# Editing an antibody Fv against a Cro/Cl family transcriptional regulator

The target was a Cro/Cl family transcriptional regulator from Pseudomonadota: MRSSLEAISEACRIVGGQAALSRNLGISSPTVNQWTTGIRQIPAERCPAIEKATGGAVTCEELRPDIDWAYLRGAAMRKLNVTASNL

The starting antibody Fv, with VH and VL each numbered sequentially: VH: QVQLVQSGAEVKKPGASVKVSCKAFGYTKTFLVIHWVRQAPGQGLEWVGWINLYMGVTRYAQKFQGRVTMTRDTSISTAYMELSRLRSDDTAVYYCARPSSSDDIPLHSWGQGTMVTVSS VL: DIQMTQSPSSVSASVGDRVTIACQASQYIEDFLNWYQQRPGKAPQLLIYAATSKQSGVPSRFSGSGSGTDFTLTINSLQPEDFATYYCQQIYGATSTFGGGTKLEIK

A model of the two together, with the target as the first chain:
Amino acid sequence: MRSSLEAISEACRIVGGQAALSRNLGISSPTVNQWTTGIRQIPAERCPAIEKATGGAVTCEELRPDIDWAYLRGAAMRKLNVTASNL
Amino acid sequence: QVQLVQSGAEVKKPGASVKVSCKAFGYTKTFLVIHWVRQAPGQGLEWVGWINLYMGVTRYAQKFQGRVTMTRDTSISTAYMELSRLRSDDTAVYYCARPSSSDDIPLHSWGQGTMVTVSS
Amino acid sequence: DIQMTQSPSSVSASVGDRVTIACQASQYIEDFLNWYQQRPGKAPQLLIYAATSKQSGVPSRFSGSGSGTDFTLTINSLQPEDFATYYCQQIYGATSTFGGGTKLEIK
Repeated sequence: MRSSLEAISEACRIVGGQAALSRNLGISSPTVNQWTTGIRQIPAERCPAIEKATGGAVTCEELRPDIDWAYLRGAAMRKLNVTASNL
Repeated sequence: QVQLVQSGAEVKKPGASVKVSCKAFGYTKTFLVIHWVRQAPGQGLEWVGWINLYMGVTRYAQKFQGRVTMTRDTSISTAYMELSRLRSDDTAVYYCARPSSSDDIPLHSWGQGTMVTVSS
Repeated sequence: DIQMTQSPSSVSASVGDRVTIACQASQYIEDFLNWYQQRPGKAPQLLIYAATSKQSGVPSRFSGSGSGTDFTLTINSLQPEDFATYYCQQIYGATSTFGGGTKLEIK
């Protein structure tokens, strides 16, 4: 599995450059550049949009390997179950 | 909240090297960037560079390229800045600093500073 | 590296005055500009980030303005505790640069 820096750089390449990714996400081009250098951490909430922009070629798990995406992906089902149950 | 504590003052001769440490109390081996900034007596702030403690990657100001090396020891949550071939105009207080917990503000919290004196 | 030109280098003003401090970048930096206050013998403290956003706890008399290459810090109704040196800082991309500083002396 490629590093987080390699993953975000590949995401940029897939969508046509750092400027293209920044436009896709509605954020500044310097912010994307800062992710690719490692000076700024990719926000967890941005990862799904990045994955979507790449058509799934770059994953949330690659972008933020420190986050338990399997747990987060299951949390929506747990919230539906808690809401439906009489606690 | 990560708190930064720096090593004590240093007195060096021209031509020597100095290595200043910055311990990140509360760091849990997650993403953290440590910036280094210096200030000569009576002078302004000068950005030296940064190191990412998690990844080990670095970037230095052009002025210091070739003379500064930033390293880390993840086992003790510590960043280091080493400046070689010291000269008298390297006399300064050296600060480490980190971004806010949301990572929006790169120099939100500062260490106490380390005075480095270079004299013949 | 991007150069930051800060002016004036010093200013003397009275309590109640309005003071402006300017910073100019050698290239376009959008709003990637911070302002710091440094009191004698202390580490710098953040006042303004993203050119215009006040850090938590910063009094309303401080304001930042500008974008692109030209930026201003304004202190309305100067107070005695505002005696300090002020620095701008660019953080565009992966590198950073400070302005030369402005020493504010209160008469």

Every structure and binding effect described here was computed, and none was measured.

## Round 1: VL alanine 94 to methionine

In silico, the VL Met94 variant's affinity fell far below that of the starting design. Ala94, in CDR-L3, had rested against target Thr37. With methionine the complex could not be modelled reliably, perhaps because the longer side chain lacked room.

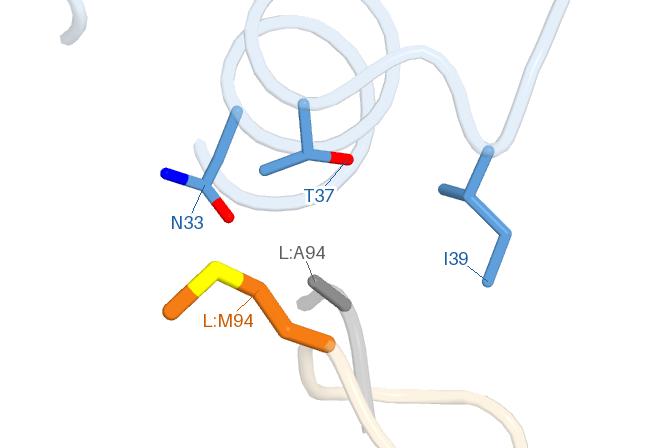
VL alanine 94 to methionine, with the old side chain gray, the new one orange, and target Asn33, Thr37 and Ile39 blue. Here and below, any dashes link polar atoms that lie close in one sampled model; a bond that most other predictions lack is treated as absent in the text.

## Round 2: VH valine 33 to leucine, VL phenylalanine 32 to tryptophan

Following these two edits, the predicted complex was much less stable. VH Val33 had touched target Ile39, and VL Phe32 had touched target Pro30. No dependable binding geometry emerged. Both replacements were bulkier, so either might have crowded the interface.

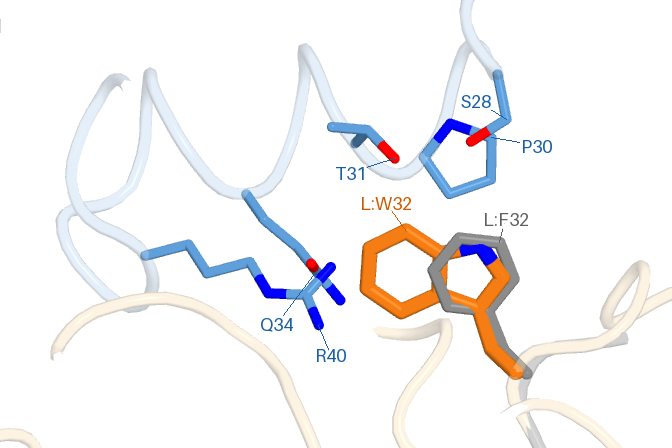
VL phenylalanine 32 to tryptophan, overlaid on the earlier pose near target Ser28, Pro30 and Thr31.

## Round 3: VH tryptophan 50 to valine, VL alanine 94 to leucine

The thing to know about this pair is that it greatly weakened the modelled interaction. The broad ring of VH Trp50 had covered target Thr37, Gly38 and Ile39, a span valine could hardly match. Leucine meanwhile added bulk where VL Ala94 had met Thr37. The resulting structure was too uncertain to show which mattered.

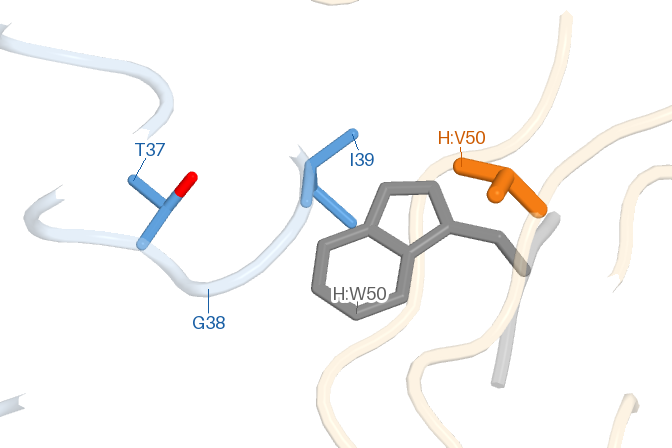
VH tryptophan 50 to valine, beside target Thr37, Gly38 and Ile39.

## Round 4: VH phenylalanine 31 to aspartate

With aspartate at VH 31, the Fv was expected to bind far worse. Phe31, in CDR-H1, had lain along target loop residues Ile39, Arg40 and Gln41. The variant found no convincing placement, suggesting that a small acid could not replace the ring's packing, even near an arginine.

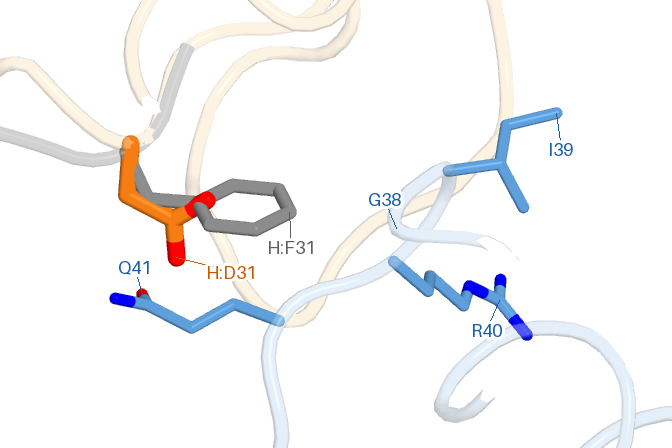
VH phenylalanine 31 to aspartate, overlaid on the earlier pose beside target Ile39, Arg40 and Gln41.

## Round 5: VH isoleucine 105 to threonine, VL tyrosine 92 to phenylalanine

Taken together, these edits were predicted to give much tighter binding, and the variant replaced the starting design as the current lead. In CDR-H3, Ile105 had only grazed target Arg40, whereas Thr105 packed against it. VL Phe92 kept tyrosine's contact with target Pro30.

Nearby, VH Ser102 gained packing and two hydrogen bonds with target Gln41, one between backbones. The smaller, more polar threonine may have let CDR-H3 settle against the target loop, though neither edit was tested alone.

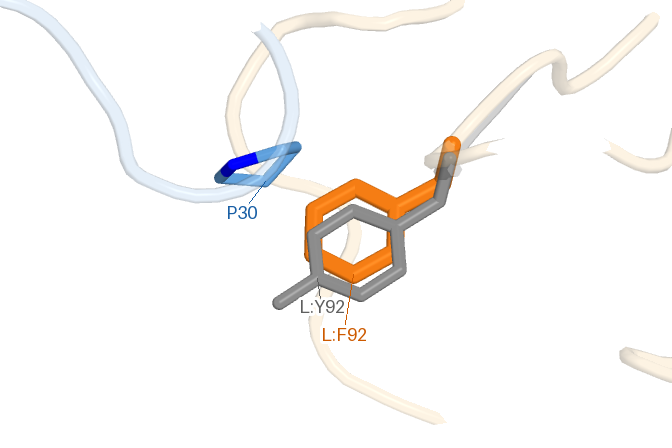
VL tyrosine 92 to phenylalanine, beside target Pro30.

## Round 6: VH phenylalanine 31 to aspartate

Predicted binding with VH Asp31 was severely impaired relative to the new lead. Removing the ring from target Ile39, Arg40 and Gln41 again left no trustworthy model. The added CDR-H3 contacts apparently could not compensate.

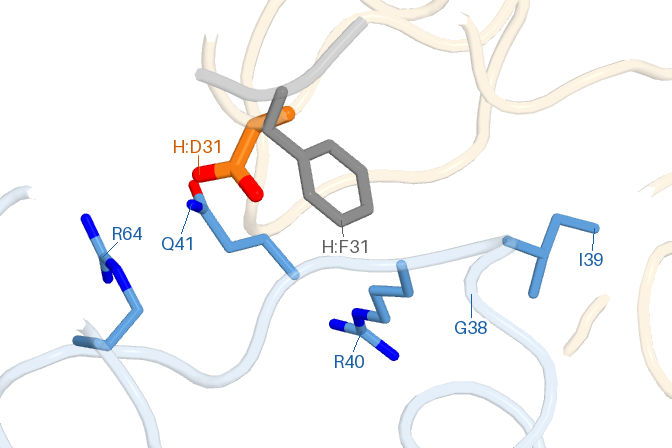
VH phenylalanine 31 to aspartate, overlaid on the earlier pose with target Gly38 through Gln41 and Arg64.

## Round 7: VH serine 102 to threonine, VL phenylalanine 92 to tyrosine

In silico, this variant's affinity improved over the current lead, and both edits were carried forward. VH Thr102 kept serine's packing and both hydrogen bonds with target Gln41, while the restored VL Tyr92 still met target Pro30. The unchanged contacts did not explain the gain.

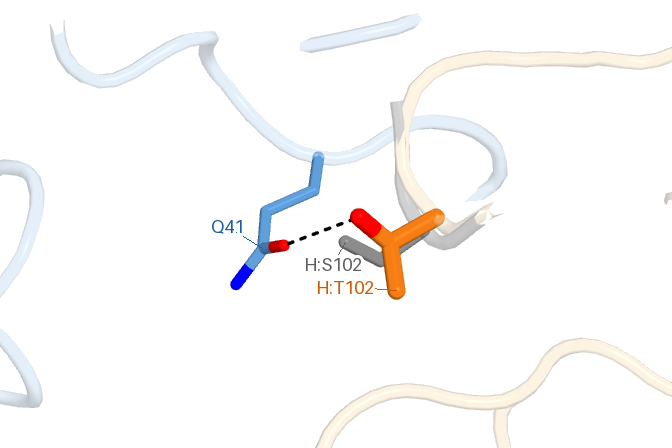
VH serine 102 to threonine, beside target Gln41.

## Round 8: VH methionine 55 to leucine

Following the edit to VH Leu55, the modelled complex was about equally stable, and the current lead kept methionine. Both side chains reached from CDR-H2 to Leu5 in a target helix. Their similar size and nonpolar character probably made them interchangeable there.

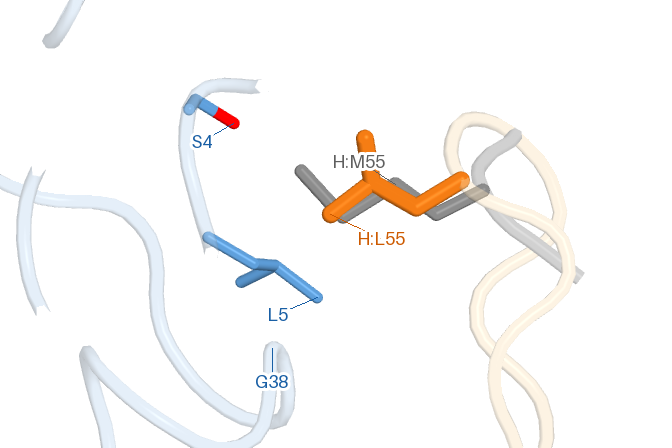
VH methionine 55 to leucine, near target Ser4, Leu5 and Gly38.

## Round 9: VL glutamate 30 to histidine, VL phenylalanine 32 to asparagine

These CDR-L1 edits sharply weakened the predicted interaction. Glu30 had leaned on target Pro30, and in the current lead Phe32 covered both Ser28 and Pro30. His30 held no lasting contact, Asn32 only brushed the proline, and VH Thr105 lost its packing on target Arg40. Aromatic rings pack well against proline, so losing one plausibly contributed.

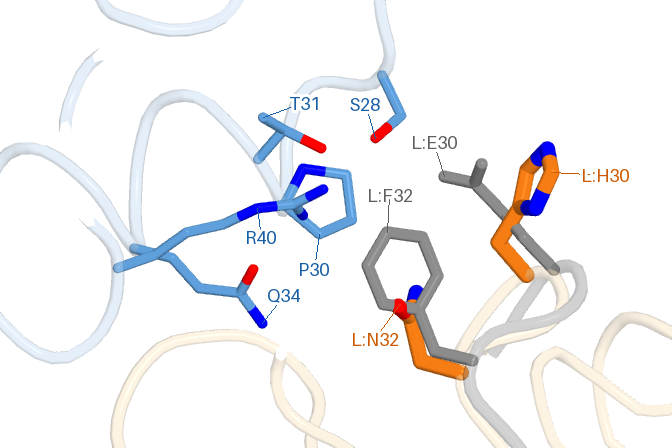
VL glutamate 30 to histidine and phenylalanine 32 to asparagine, near target Ser28, Pro30 and Arg40.

## Round 10: VH asparagine 52 to aspartate

With aspartate at VH 52, the Fv was expected to bind much worse. Asn52 had hydrogen-bonded to the backbone of target Gly38, and the variant could not be placed with confidence. Aspartate has a similar shape but is charged and lacks the amide's hydrogen-bond donor, which this site may have required.

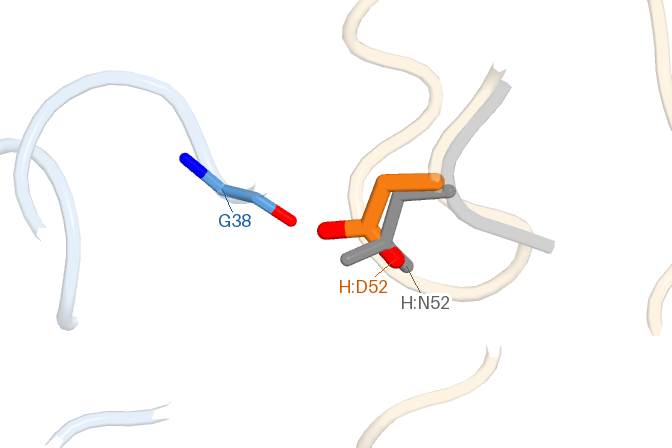
VH asparagine 52 to aspartate, overlaid on the earlier pose beside target Gly38.

## Round 11: VH tryptophan 50 to tyrosine, VL glycine 93 to histidine

Taken as a pair, these edits were predicted to loosen binding considerably. VH Tyr50 kept tryptophan's contact with target Ile39 but traded packing on Thr37 and Gly38 for a hydrogen bond to the Thr37 backbone. VL His93 lost the backbone hydrogen bond that glycine had made to target Gln34.

Elsewhere, VL Glu30 came off target Pro30 and VL Ile91 off target Ile39, while VH His35 gained contact with Ile39. The new contacts apparently did not offset the losses.

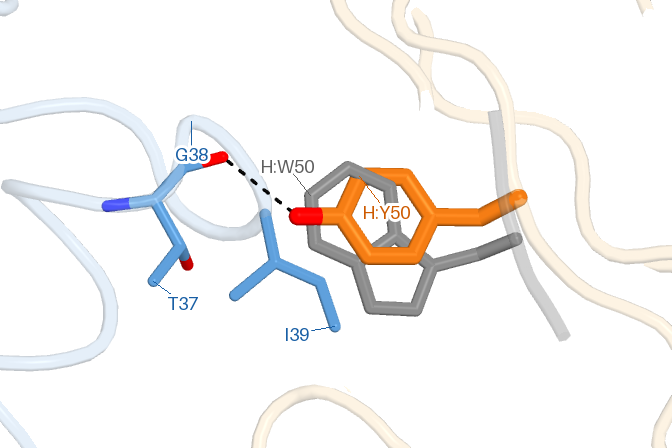
VH tryptophan 50 to tyrosine, beside target Thr37, Gly38 and Ile39.

## Round 12: VH valine 33 to histidine, VH aspartate 104 to tryptophan

Computed binding under these edits was badly impaired. VH Val33 had sat against target Ile39, while VH Asp104 had skimmed Ile39 and Arg40. No reliable complex emerged, and either larger side chain could have disturbed the fit around that loop.

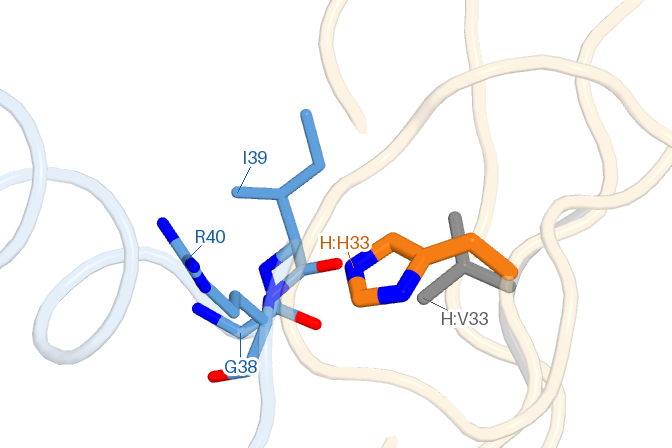
VH valine 33 to histidine, overlaid on the earlier pose near target Gly38, Ile39 and Arg40.

## Round 13: VH arginine 59 to tyrosine, VH threonine 105 to serine

In silico, this variant's affinity declined steeply relative to the current lead. VH Tyr59 touched target Thr37 as arginine had, but VH Ser105 lost threonine's hold on target Arg40, and VL Phe32 left target Ser28. Threonine's extra methyl group may have mattered, although the tyrosine could also have been costly.

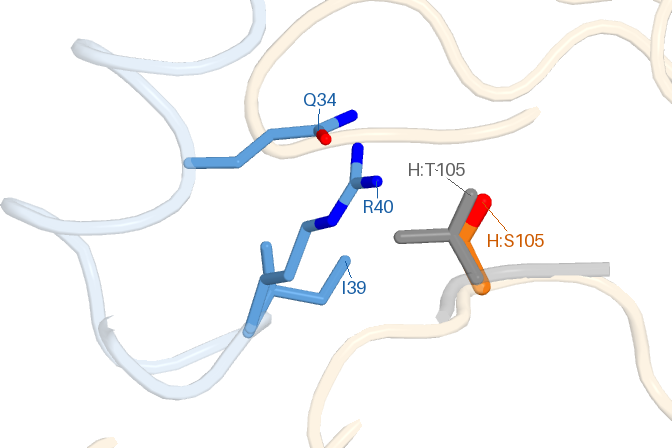
VH threonine 105 to serine, near target Gln34, Ile39 and Arg40.

## Round 14: VH methionine 55 to threonine

Following the edit to VH Thr55, the predicted complex was far less stable. Methionine's contact with target Leu5 gave way to an uncertain overall structure. Since leucine had been tolerated, threonine was probably too short or too polar for this patch.

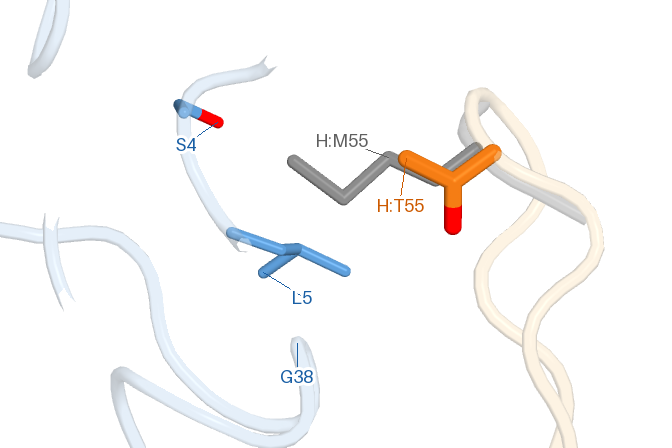
VH methionine 55 to threonine, overlaid on the earlier pose near target Ser4, Leu5 and Gly38.

## Round 15: VH phenylalanine 31 to valine, VL glycine 93 to glutamate

The main point about this pair is that it greatly weakened the computed interaction. Valine offered less surface than VH Phe31 had spread over target Ile39 through Gln41. Glutamate added bulk and charge where the VL Gly93 backbone had bonded to target Gln34. Either could explain why no credible arrangement was found.

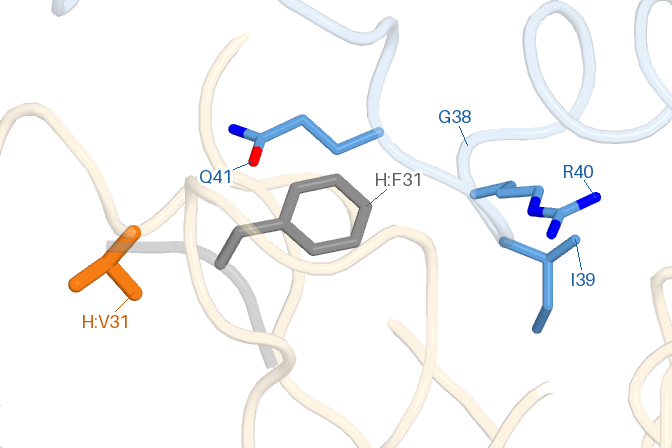
VH phenylalanine 31 to valine, beside target Ile39, Arg40 and Gln41.

## Round 16: VH phenylalanine 31 to asparagine, VL alanine 94 to serine

With both edits made, the Fv was expected to bind far worse. Each put a polar group at a packing site, VH 31 against target Ile39 through Gln41 and VL 94 against target Thr37. The binding geometry was unresolved. The aspartate results made the lost ring a likely cause, leaving serine's effect unknown.

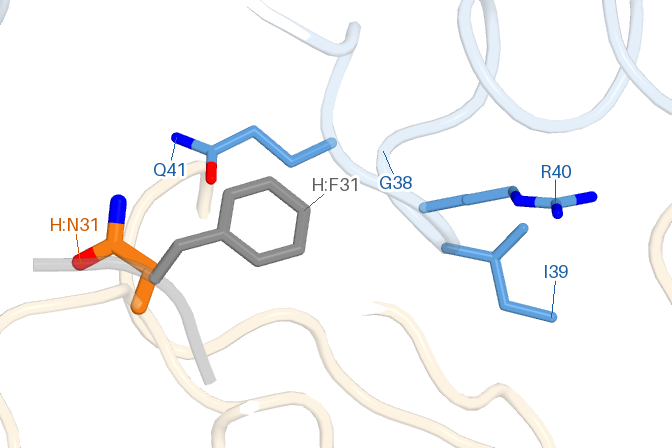
VH phenylalanine 31 to asparagine, overlaid on the earlier pose beside target Ile39, Arg40 and Gln41.

## Round 17: VH phenylalanine 31 to methionine, VH methionine 55 to isoleucine

Taken together, these edits gave much looser predicted binding. VH Ile55 still reached target Leu5, and VH His35 picked up target Ile39, but VH Met31 sustained none of the ring's contacts. Hydrophobicity alone seemed insufficient at position 31, though isoleucine's branching may have carried its own cost.

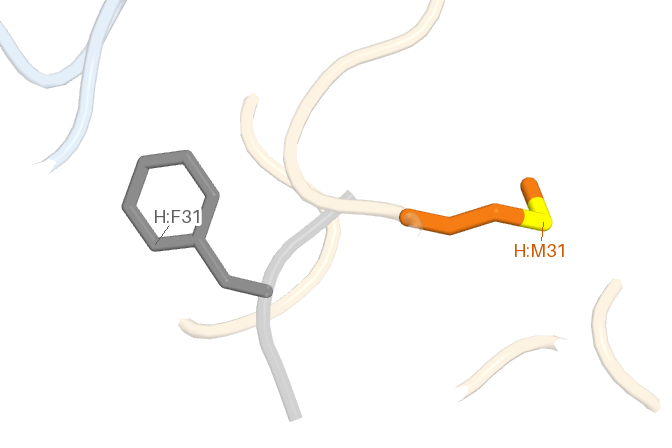
VH phenylalanine 31 to methionine, with the old binder overlaid on the new pose and no target residue close enough to draw.

## Round 18: VH aspartate 103 to glutamate

Predicted binding with VH Glu103 was improved, and this variant became the current lead. Glutamate kept aspartate's backbone hydrogen bond to target Arg40, added packing on Gln41 and Pro43, and formed a salt bridge with Arg64. Its extra methylene probably supplied the reach, and the gains seemed to outweigh the nearby like charge of target Glu45. At target Ile39, VH His35 gained contact while VH Phe31 lost it.

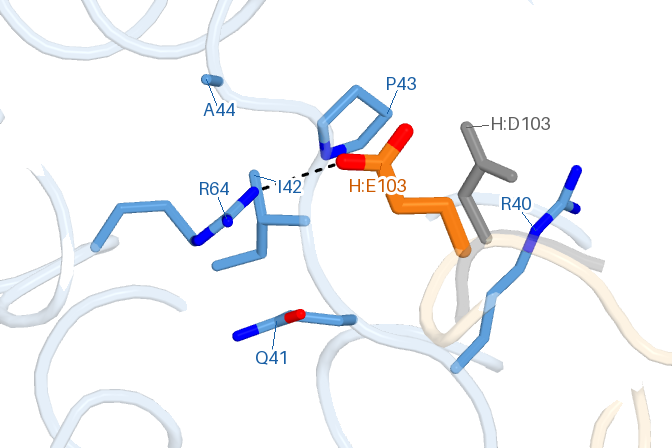
VH aspartate 103 to glutamate, near target Arg40, Gln41, Pro43 and Arg64.

## The final design

The best design overall came from round 18: VH: QVQLVQSGAEVKKPGASVKVSCKAFGYTKTFLVIHWVRQAPGQGLEWVGWINLYMGVTRYAQKFQGRVTMTRDTSISTAYMELSRLRSDDTAVYYCARPSSTEDTPLHSWGQGTMVTVSS VL: DIQMTQSPSSVSASVGDRVTIACQASQYIEDFLNWYQQRPGKAPQLLIYAATSKQSGVPSRFSGSGSGTDFTLTINSLQPEDFATYYCQQIYGATSTFGGGTKLEIK

It was predicted to bind far better than the start and differed by three CDR-H3 edits: VH serine 102 to threonine, aspartate 103 to glutamate and isoleucine 105 to threonine.

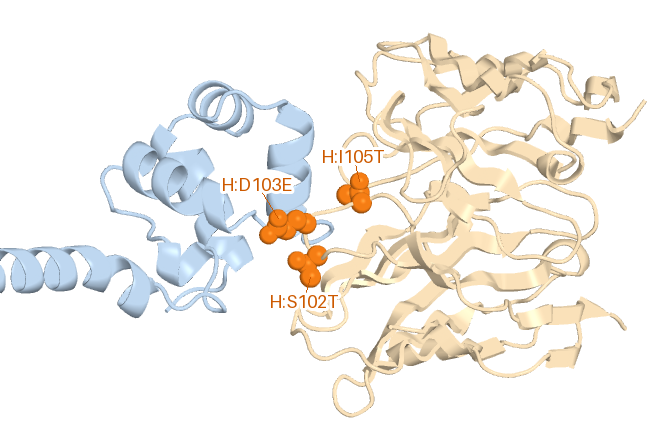
The final complex, with the target pale blue, the binder pale orange and side chains that differ from the start as orange spheres.

## What this target wants from a binder

The predictions favored a close fit around the target's Thr37 to Pro43 stretch. In VH, that meant aromatic Phe31 and Trp50, compact Val33, and the amide of Asn52 facing the target's Gly38 backbone. CDR-H3 did best with Thr102 at target Gln41, Thr105 at target Arg40, and Glu103 reaching target Arg64.

On the flanks, the models favored methionine or leucine at VH 55 against target Leu5, and rings at VL 32 and 92 around target Pro30. They also favored keeping the small VL Gly93 and Ala94 beside target Gln34 and Thr37.

The clearest things to avoid, each predicted to be costly alone, were aspartate at VH 31 or 52, threonine at VH 55 and methionine at VL 94. Enlarging VH 33 or VL 93 and replacing VH Trp50 or VL Phe32 also looked unfavorable, though that evidence came only from paired edits.